# Reading the interface of a minibinder for MraZ

The target is the transcriptional regulator MraZ, from Bacteria candidate phyla.

Target sequence: MGNIRFRGFFKHVLDERKRLAIPSQFRSVLKHESEGKVILTPGYDREISVYALRTWEKIEETELLTLSMDRLQSRRYRRHFSFGIKEDHLDAQGRILIPNFLLEHSGIQKDVVIVGEIDYFTLWSPENYEKFSKEIEKFYLEDAESIENLRRRIDEGTGH

Starting minibinder: QYLSELDSLFIQVLLLRYGPKMGISPEDQKKIVEPPGDIPKEDLKELFKKYPRFRDFAKYQMELAKKYHESDFSIDFDALS

Structure prediction before any mutation:
């Protein structure tokens, strides 16, 4: 029996009402984990992160425990910290609605790259996904140079 | 001196959600997240100097909150940079 997680790479299209059909494998996970309920939030590389509601609730529980929030702070949290978070659900056709503030954040107009991240999945404009992919390649090249420089110093007896 | 309670929670929540993904060390996380009370502005200034990508993201997130929600967030990012 396989692990039901978000795996894969897909290219889909927003409809005219800004709805996105979710890949069938991802719909199955969402239905199993949270009855099709999701949380959409901005990612730091301009992507949209999509979580099953139950997964997001665990993140929130960790935040509340770590910050030792009392009941009053928890009410202020809910009132003021809905920023960047949109609760939604799969419709009868297996689609979610992308709110305008996330379209603006992501630059998504029509074409959407959908990427599984195991515990959640991400939505990208094709342009931003390409930019992210190039930054990942650059990061690996810089790490290789850093490792080589450290190896050179050790070989020369520097000891750091 | 200190951020407001609301601004402190804003920063602390962003650190918990995004800090590790943005390369913020556990030590720097704990300094801001674990002490009770409001964040000293000097501590936030030091954090933003060390992690400018996080500063820029936090500024963007506050702008997003103000644009699409009623919010009382008031952090002056220019004064803290």
């Amino acid at each position: 029996m396989g692990n039901i997680r978000f795996r894969g790479f897909f290219k889909h299209v927003l409809d005219e009402r800004k709805r996105l059909a979710i890949p069938s494998q991802f719909r199955s996970v969402l239905k199993h984990e949270s009855e099709g309920k999701v949380i959409l939030t901005p990612g730091y590389d301009r992507e949209i992160s999509v979580y099953a509601l139950r997964t997001w609730e665990k993140i929130e529980e960790t935040e509340l425990l770590t910050l030792s929030m009392d009941r009053l702070q928890s009410r202020r949290y809910r009132r003021h910290f809905s920023f960047g978070i949109k609760e939604d659900h799969l419709d009868a056709q297996g689609r979610i609605l992308i709110p305008n503030f996330l379209l603006e954040h992501s630059g998504i107009q029509k074409d959407v790259v959908i990427v599984g991240e195991i515990d959640y999945f991400t939505l990208w404009s094709p342009e931003n996904y390409e930019k992210f992919s190039k930054e990942i390649e650059k990061f690996y090249l810089e790490d290789a140079e850093s490792i080589e420089n450290l190896r050179r110093r050790i070989d020369e007896g520097t000891g750091h | 001196q200190y951020l407001s309670e609301l601004d402190s929670l804003f920063i602390q929540v962003l650190l918990l959600r995004y800090g590790p993904k943005m390369g913020i060390s556990p030590e720097d996380q704990k300094k801001i997240v674990e002490p009770p009370g409001d964040i000293p502005k000097e501590d936030l200034k030091e954090l933003f100097k060390k992690y400018p990508r996080f500063r820029d993201f936090a500024k963007y997130q506050m702008e997003l909150a103000k644009k699409y929600h009623e919010s009382d967030f008031s952090i002056d990012f220019d004064a803290l940079s």

All structures and binding outcomes here are computed predictions, and none has been tested by experiment.

## Helix 1 and the target's helical face

In the first trial, Leu9Gln with Leu16Phe is likely to be detrimental to binding, relative to the starting design. Both positions lie in the binder's helix 1, where Leu9 rests on target Phe81 and Leu16 on target Glu63, Thr66 and Leu67. The variant cannot be placed reliably, so its contacts are unknown. A polar amide may suit Phe81 poorly, or the larger ring may crowd its site. The starting design remains the current lead.

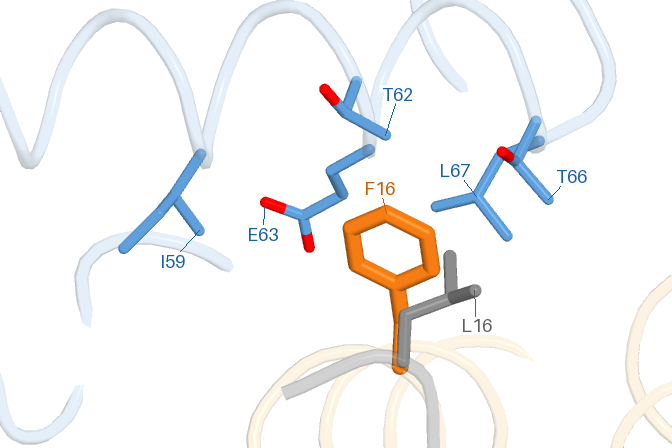
Leu16Phe beside target Glu63, Thr66 and Leu67, with the old side chain gray, the new one orange and target residues blue. Dashes in these pictures mark polar contacts in a single prediction; the text counts only contacts that most of the models share.

Following Glu5Asp and Arg17Ala, predicted binding is greatly reduced. In the current lead, Glu5 hydrogen-bonds to target Gln73 and pairs with target Arg76. Binder Arg17 lies against target Trp56, forms a salt bridge with Glu63 and hydrogen-bonds to Tyr77. Alanine has neither the reach nor the charge to replace it, a plausible cause, although the shorter acid may contribute and no dependable pose emerges.

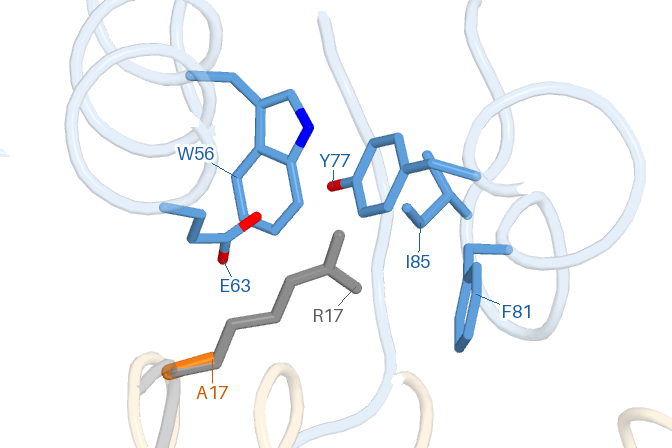
Arg17Ala, laid onto the earlier design's pose, near target Trp56, Glu63 and Tyr77.

If Leu9Val and Arg53His are introduced, binding is expected to stay about the same. Binder Val9 remains hydrophobic and meets target Arg71 and Tyr77 instead of Phe81. In helix 4, His53 gives up the salt bridge to target Asp45 and only grazes target Tyr44. That bridge seems dispensable in this pairing, but neither change is kept.

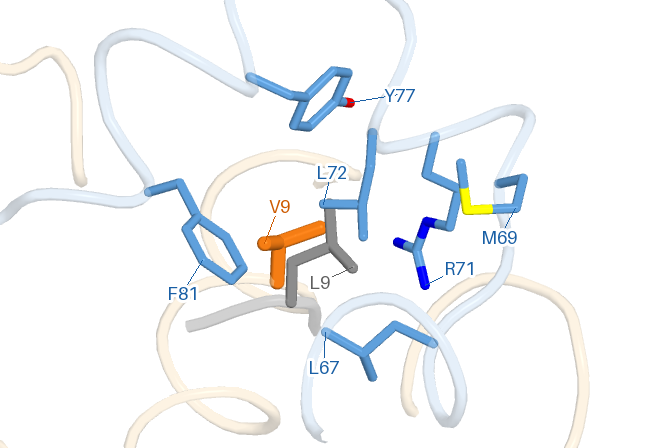
Leu9Val among target Arg71, Tyr77 and Phe81.

## The target loops bearing Tyr44 and Phe83

Compared with the current lead, the binder carrying Met22Ala and Phe54Tyr shows a large gain in predicted affinity. Ala22, in helix 1, still touches target Tyr44. Tyr54, in helix 4, brushes the same ring, whereas Phe54 has no steady contact. Meanwhile, binder Lys21 loses its hydrogen bonds to target Tyr44 and Tyr51, and binder Gln61 leaves target Phe83. These contacts do not explain the gain, though a smaller residue at 22 might let the helices settle differently. Both changes are carried forward into the current lead.

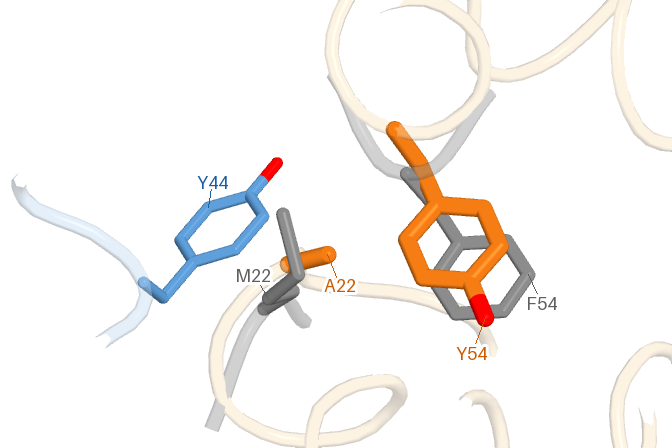
Met22Ala and Phe54Tyr around target Tyr44.

Leu16Ile with Gln61Val is probably neutral for binding. Binder Ile16 keeps leucine's partners, target Glu63, Thr66 and Leu67, as befits a hydrophobic residue of equal size. Position 61, in helix 4, trades target Pro42 for Phe83. Exchanging one small contact for another may simply break even, and the current lead stands.

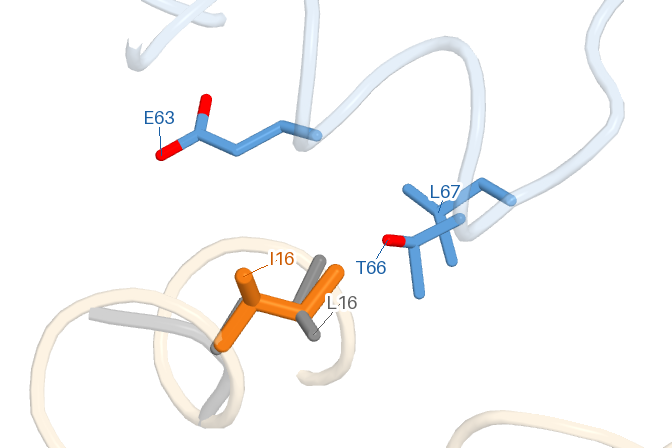
Leu16Ile beside target Glu63, Thr66 and Leu67.

Arg53Trp with His69Gln is likely to weaken binding relative to the current lead. Binder Arg53 now both leans on target Tyr44 and pairs with Asp45, while tryptophan only skims Tyr44. Further along helix 4, Gln69 keeps target Phe83 and hydrogen-bonds to the backbone of Ser82 and Phe83, but loses histidine's contact with target Phe101. The new hydrogen bonds apparently fail to repay these losses.

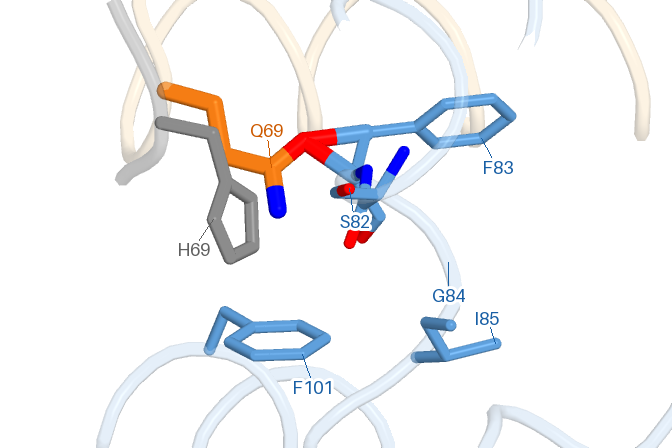
His69Gln near target Ser82, Phe83 and Phe101.

## Around target Glu63, Glu104 and His105

After Arg17Tyr and Ala22Lys, modelled binding falls sharply. The variant has no trustworthy pose, so we can only reason from the old contacts. Tyrosine cannot reproduce arginine's salt bridge to target Glu63, and lysine puts a long, charged chain where alanine sits against target Tyr44. Either could be responsible.

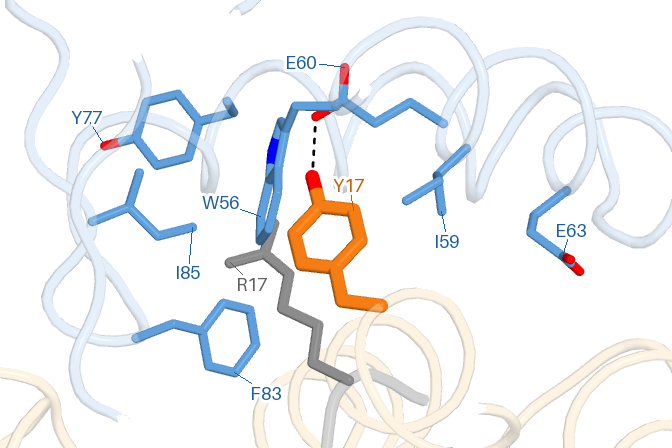
Arg17Tyr among target Trp56, Glu63 and Tyr77.

If Lys21Tyr and Tyr68Leu are introduced, binding is predicted to weaken greatly. In the current lead, Lys21 lies along target Tyr44, while Tyr68 in helix 4 covers target Asn100, Phe101 and Glu104 and hydrogen-bonds to Glu104. Leucine lacks both the broad ring and the hydroxyl, and a ring at 21 may crowd the target loop. These remain guesses, because the variant's placement is uncertain.

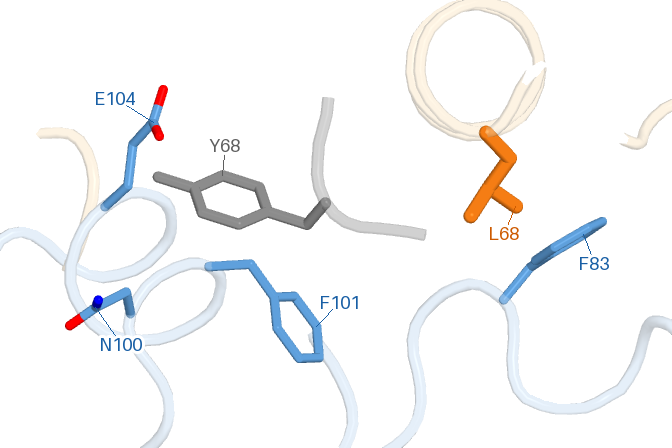
Tyr68Leu, laid onto the earlier design's pose, near target Asn100, Phe101 and Glu104.

Against the current lead, the binder carrying Phe57Leu and Tyr60Ala shows a loss of predicted affinity. Both changes remove rings from helix 4. Leu57 still reaches target Tyr44, but Ala60 loses tyrosine's contact with target His105 and scarcely reaches Arg46. The contacts point toward position 60, although this trial cannot separate the two.

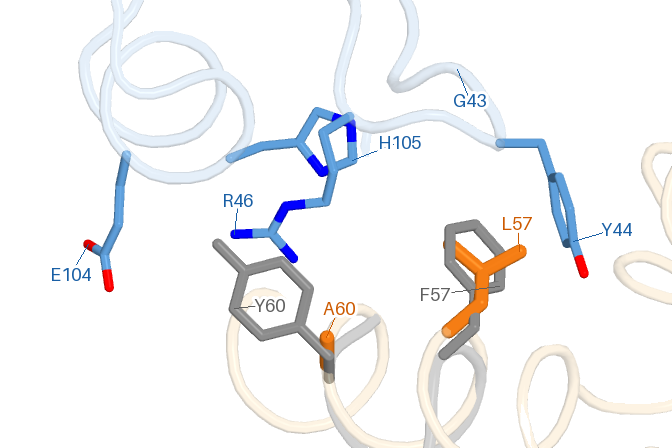
Phe57Leu and Tyr60Ala near target Tyr44, Arg46 and His105.

## Target Arg76 and the backbone around Gly43

Glu5Arg with Leu9Val probably leaves binding unchanged. Reversing the charge at binder position 5 removes the salt bridge to target Arg76, and the arginine lies against target Tyr77 instead. Binder Val9 meets target Tyr77 and Phe81, where Leu9 only brushes Met69 and Gln73. This packing may offset the losses, which include the contacts of binder Val13 and Arg17 with Tyr77. Neither change is kept.

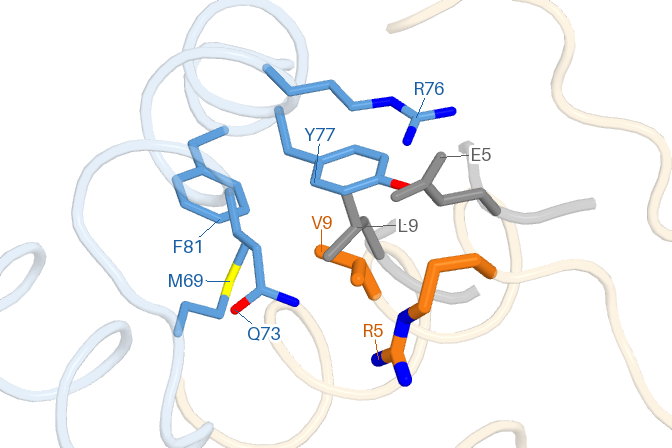
Leu9Val and Glu5Arg near target Arg76, Tyr77 and Phe81.

Phe57Tyr with Ser71Phe is likely to be neutral for binding. Binder Tyr57 stays on target Tyr44 and adds a hydrogen bond to the Gly43 backbone. In the loop after helix 4, Phe71 reaches target His80 and Phe83, where serine has no lasting contact. Losses elsewhere may cancel these additions: binder Arg17 lets go of target Tyr77, and binder Ala65 of target Phe83. The current lead stands.

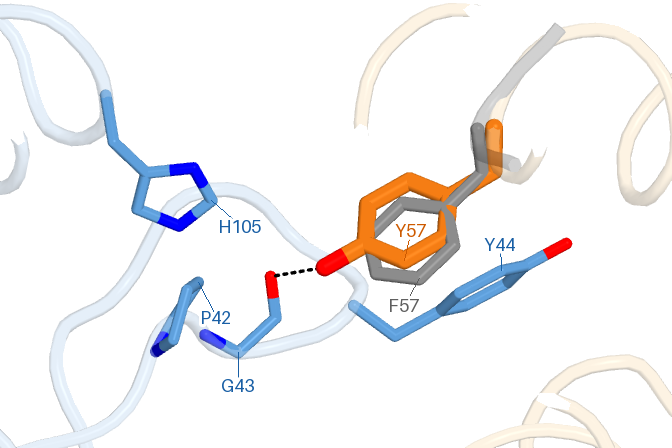
Phe57Tyr beside target Gly43 and Tyr44.

Following Glu5Asp and Phe57Tyr, predicted binding is reduced. Binder Asp5 preserves the salt bridge to target Arg76, and Tyr57 keeps target Tyr44 while hydrogen-bonding to the backbone of Pro42 and Gly43. The contacts offer no clear explanation. Aspartate's weaker tendency to form helices may matter, or Phe71 may mask a cost of Tyr57 in the previous trial.

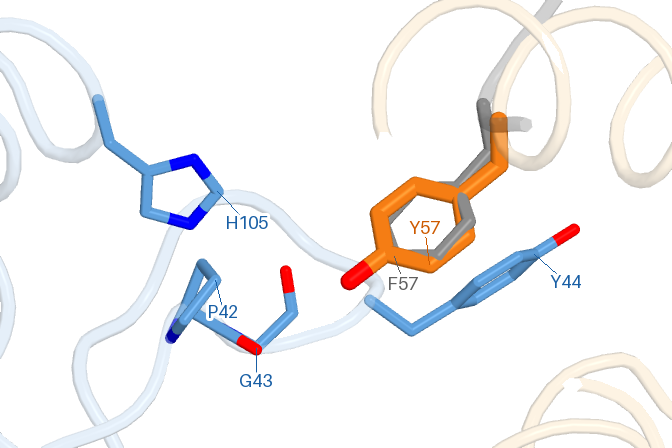
Phe57Tyr near target Pro42, Gly43 and Tyr44.

With Tyr54Phe and Phe57Arg introduced, binding is expected to hold about level. Either ring at binder position 54 only grazes target Tyr44. Binder Arg57 keeps the contact with Tyr44 and hydrogen-bonds to the backbone of Gly43 and Tyr44, suggesting that its long chain and flat tip can stand in for a ring. Neither change is adopted.

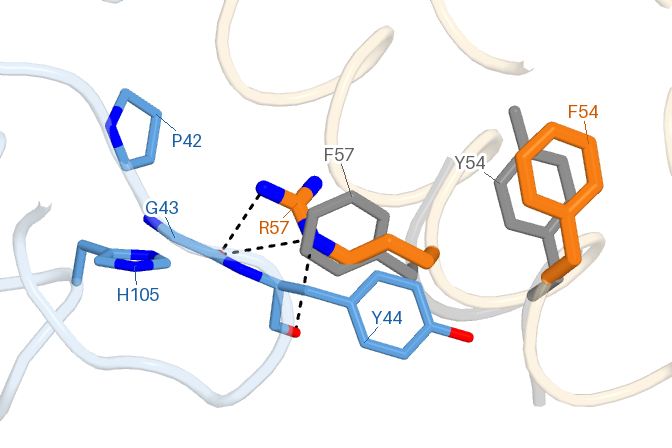
Phe57Arg and Tyr54Phe near target Gly43 and Tyr44.

## Between target Pro42 and His80

Compared with the current lead, the binder carrying Gln61Phe and Ser71Leu shows a gain in predicted affinity. Binder Gln61 touches target Pro42, whereas Phe61 spans both Pro42 and Phe83. Leu71 brings a previously idle loop position against target Arg79, His80 and Phe83. Together they plausibly bury more nonpolar surface around Phe83, although contacts with target Tyr77 also rearrange and neither change is tested alone. This variant becomes the current lead.

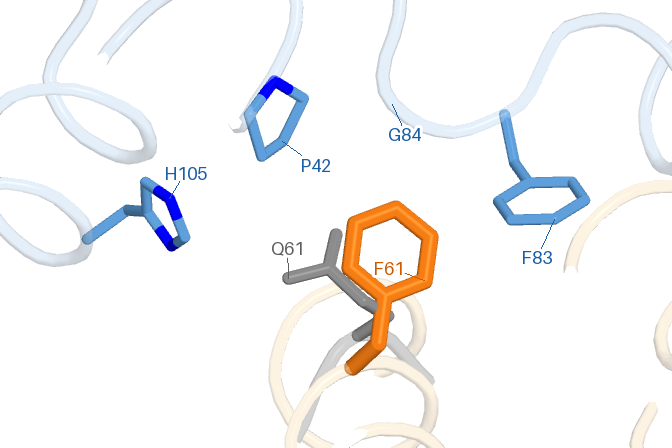
Gln61Phe near target Pro42 and Phe83.

Tyr18Phe with Glu70Gly is probably a neutral pair for binding. In helix 1, Phe18 loses the hydrogen bond to the backbone of target Pro42 but still covers Pro42, Gly43 and Tyr44, so the ring seems to matter more than the hydroxyl. In the binder's loop, glycine removes only a glancing contact with target Arg79. Neither change is kept.

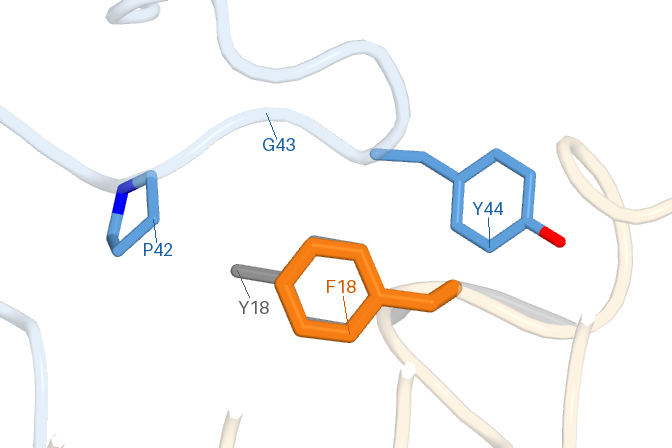
Tyr18Phe beside target Pro42, Gly43 and Tyr44.

Lys21Val with Leu71Tyr is likely to make little difference to binding. Binder Val21 keeps target Tyr44 but loses lysine's hydrogen bond to Tyr120. Binder Tyr71 retains target His80 while giving up Arg79 and Phe83. New packing of binder Lys67 against target Glu104 may compensate, though the contacts do not fully account for the tie. The current lead stands.

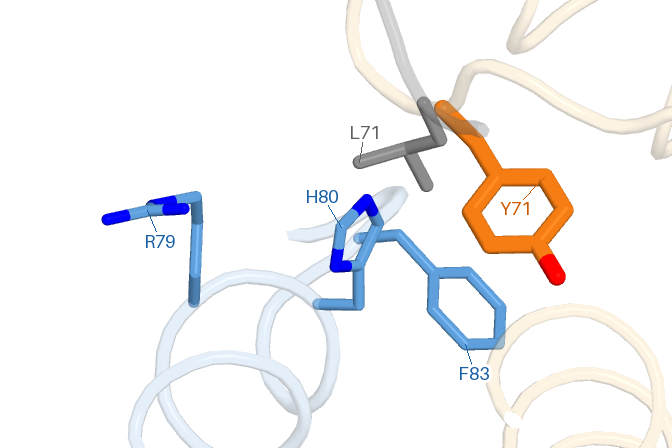
Leu71Tyr near target Arg79, His80 and Phe83.

## The whole interface

The best design overall carries Met22Ala, Phe54Tyr, Gln61Phe and Ser71Leu. Its interface is confidently modelled, and it is predicted to bind far better than the starting design.

Final sequence: QYLSELDSLFIQVLLLRYGPKAGISPEDQKKIVEPPGDIPKEDLKELFKKYPRYRDFAKYFMELAKKYHELDFSIDFDALS

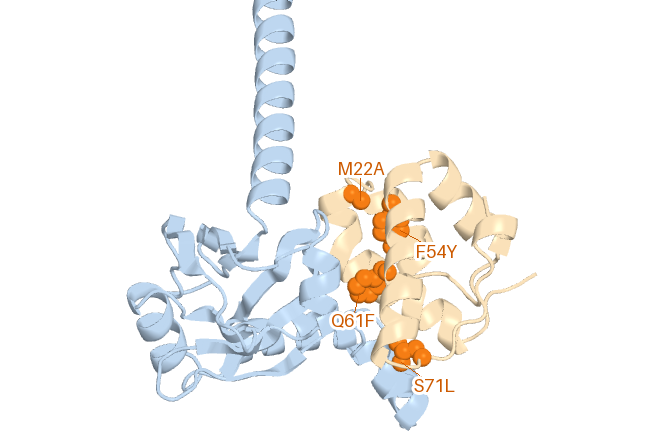
The final complex, with the target pale blue, the binder pale orange and side chains that differ from the start as orange spheres.

The predictions favor nonpolar cover for the target's aromatic surface. Binder Leu6, Leu9, Phe10, Val13 and Leu14 line target Tyr77, His80, Phe81 and Phe83, and Phe61 with Leu71 extends that cover. Near target Tyr44, they favor a small Ala22 paired with a ring at 54, alongside the ring at 18, while position 57 appears to accept either phenylalanine or arginine. They also favor keeping the long, positive Arg17 against target Trp56 and Glu63, and tyrosines at 60 and 68 against target His105 and Glu104.

Because every change comes with a partner, the warnings are inferences. The predictions argue most strongly against replacing binder Arg17 or Tyr68, and also against shrinking Tyr60 or introducing Asp5, Gln9 with Phe16, Lys22, or Trp53 with Gln69. Extra hydrogen bonds to the target's backbone do not reliably improve predicted binding, so a well-fitted nonpolar side chain looks the better investment.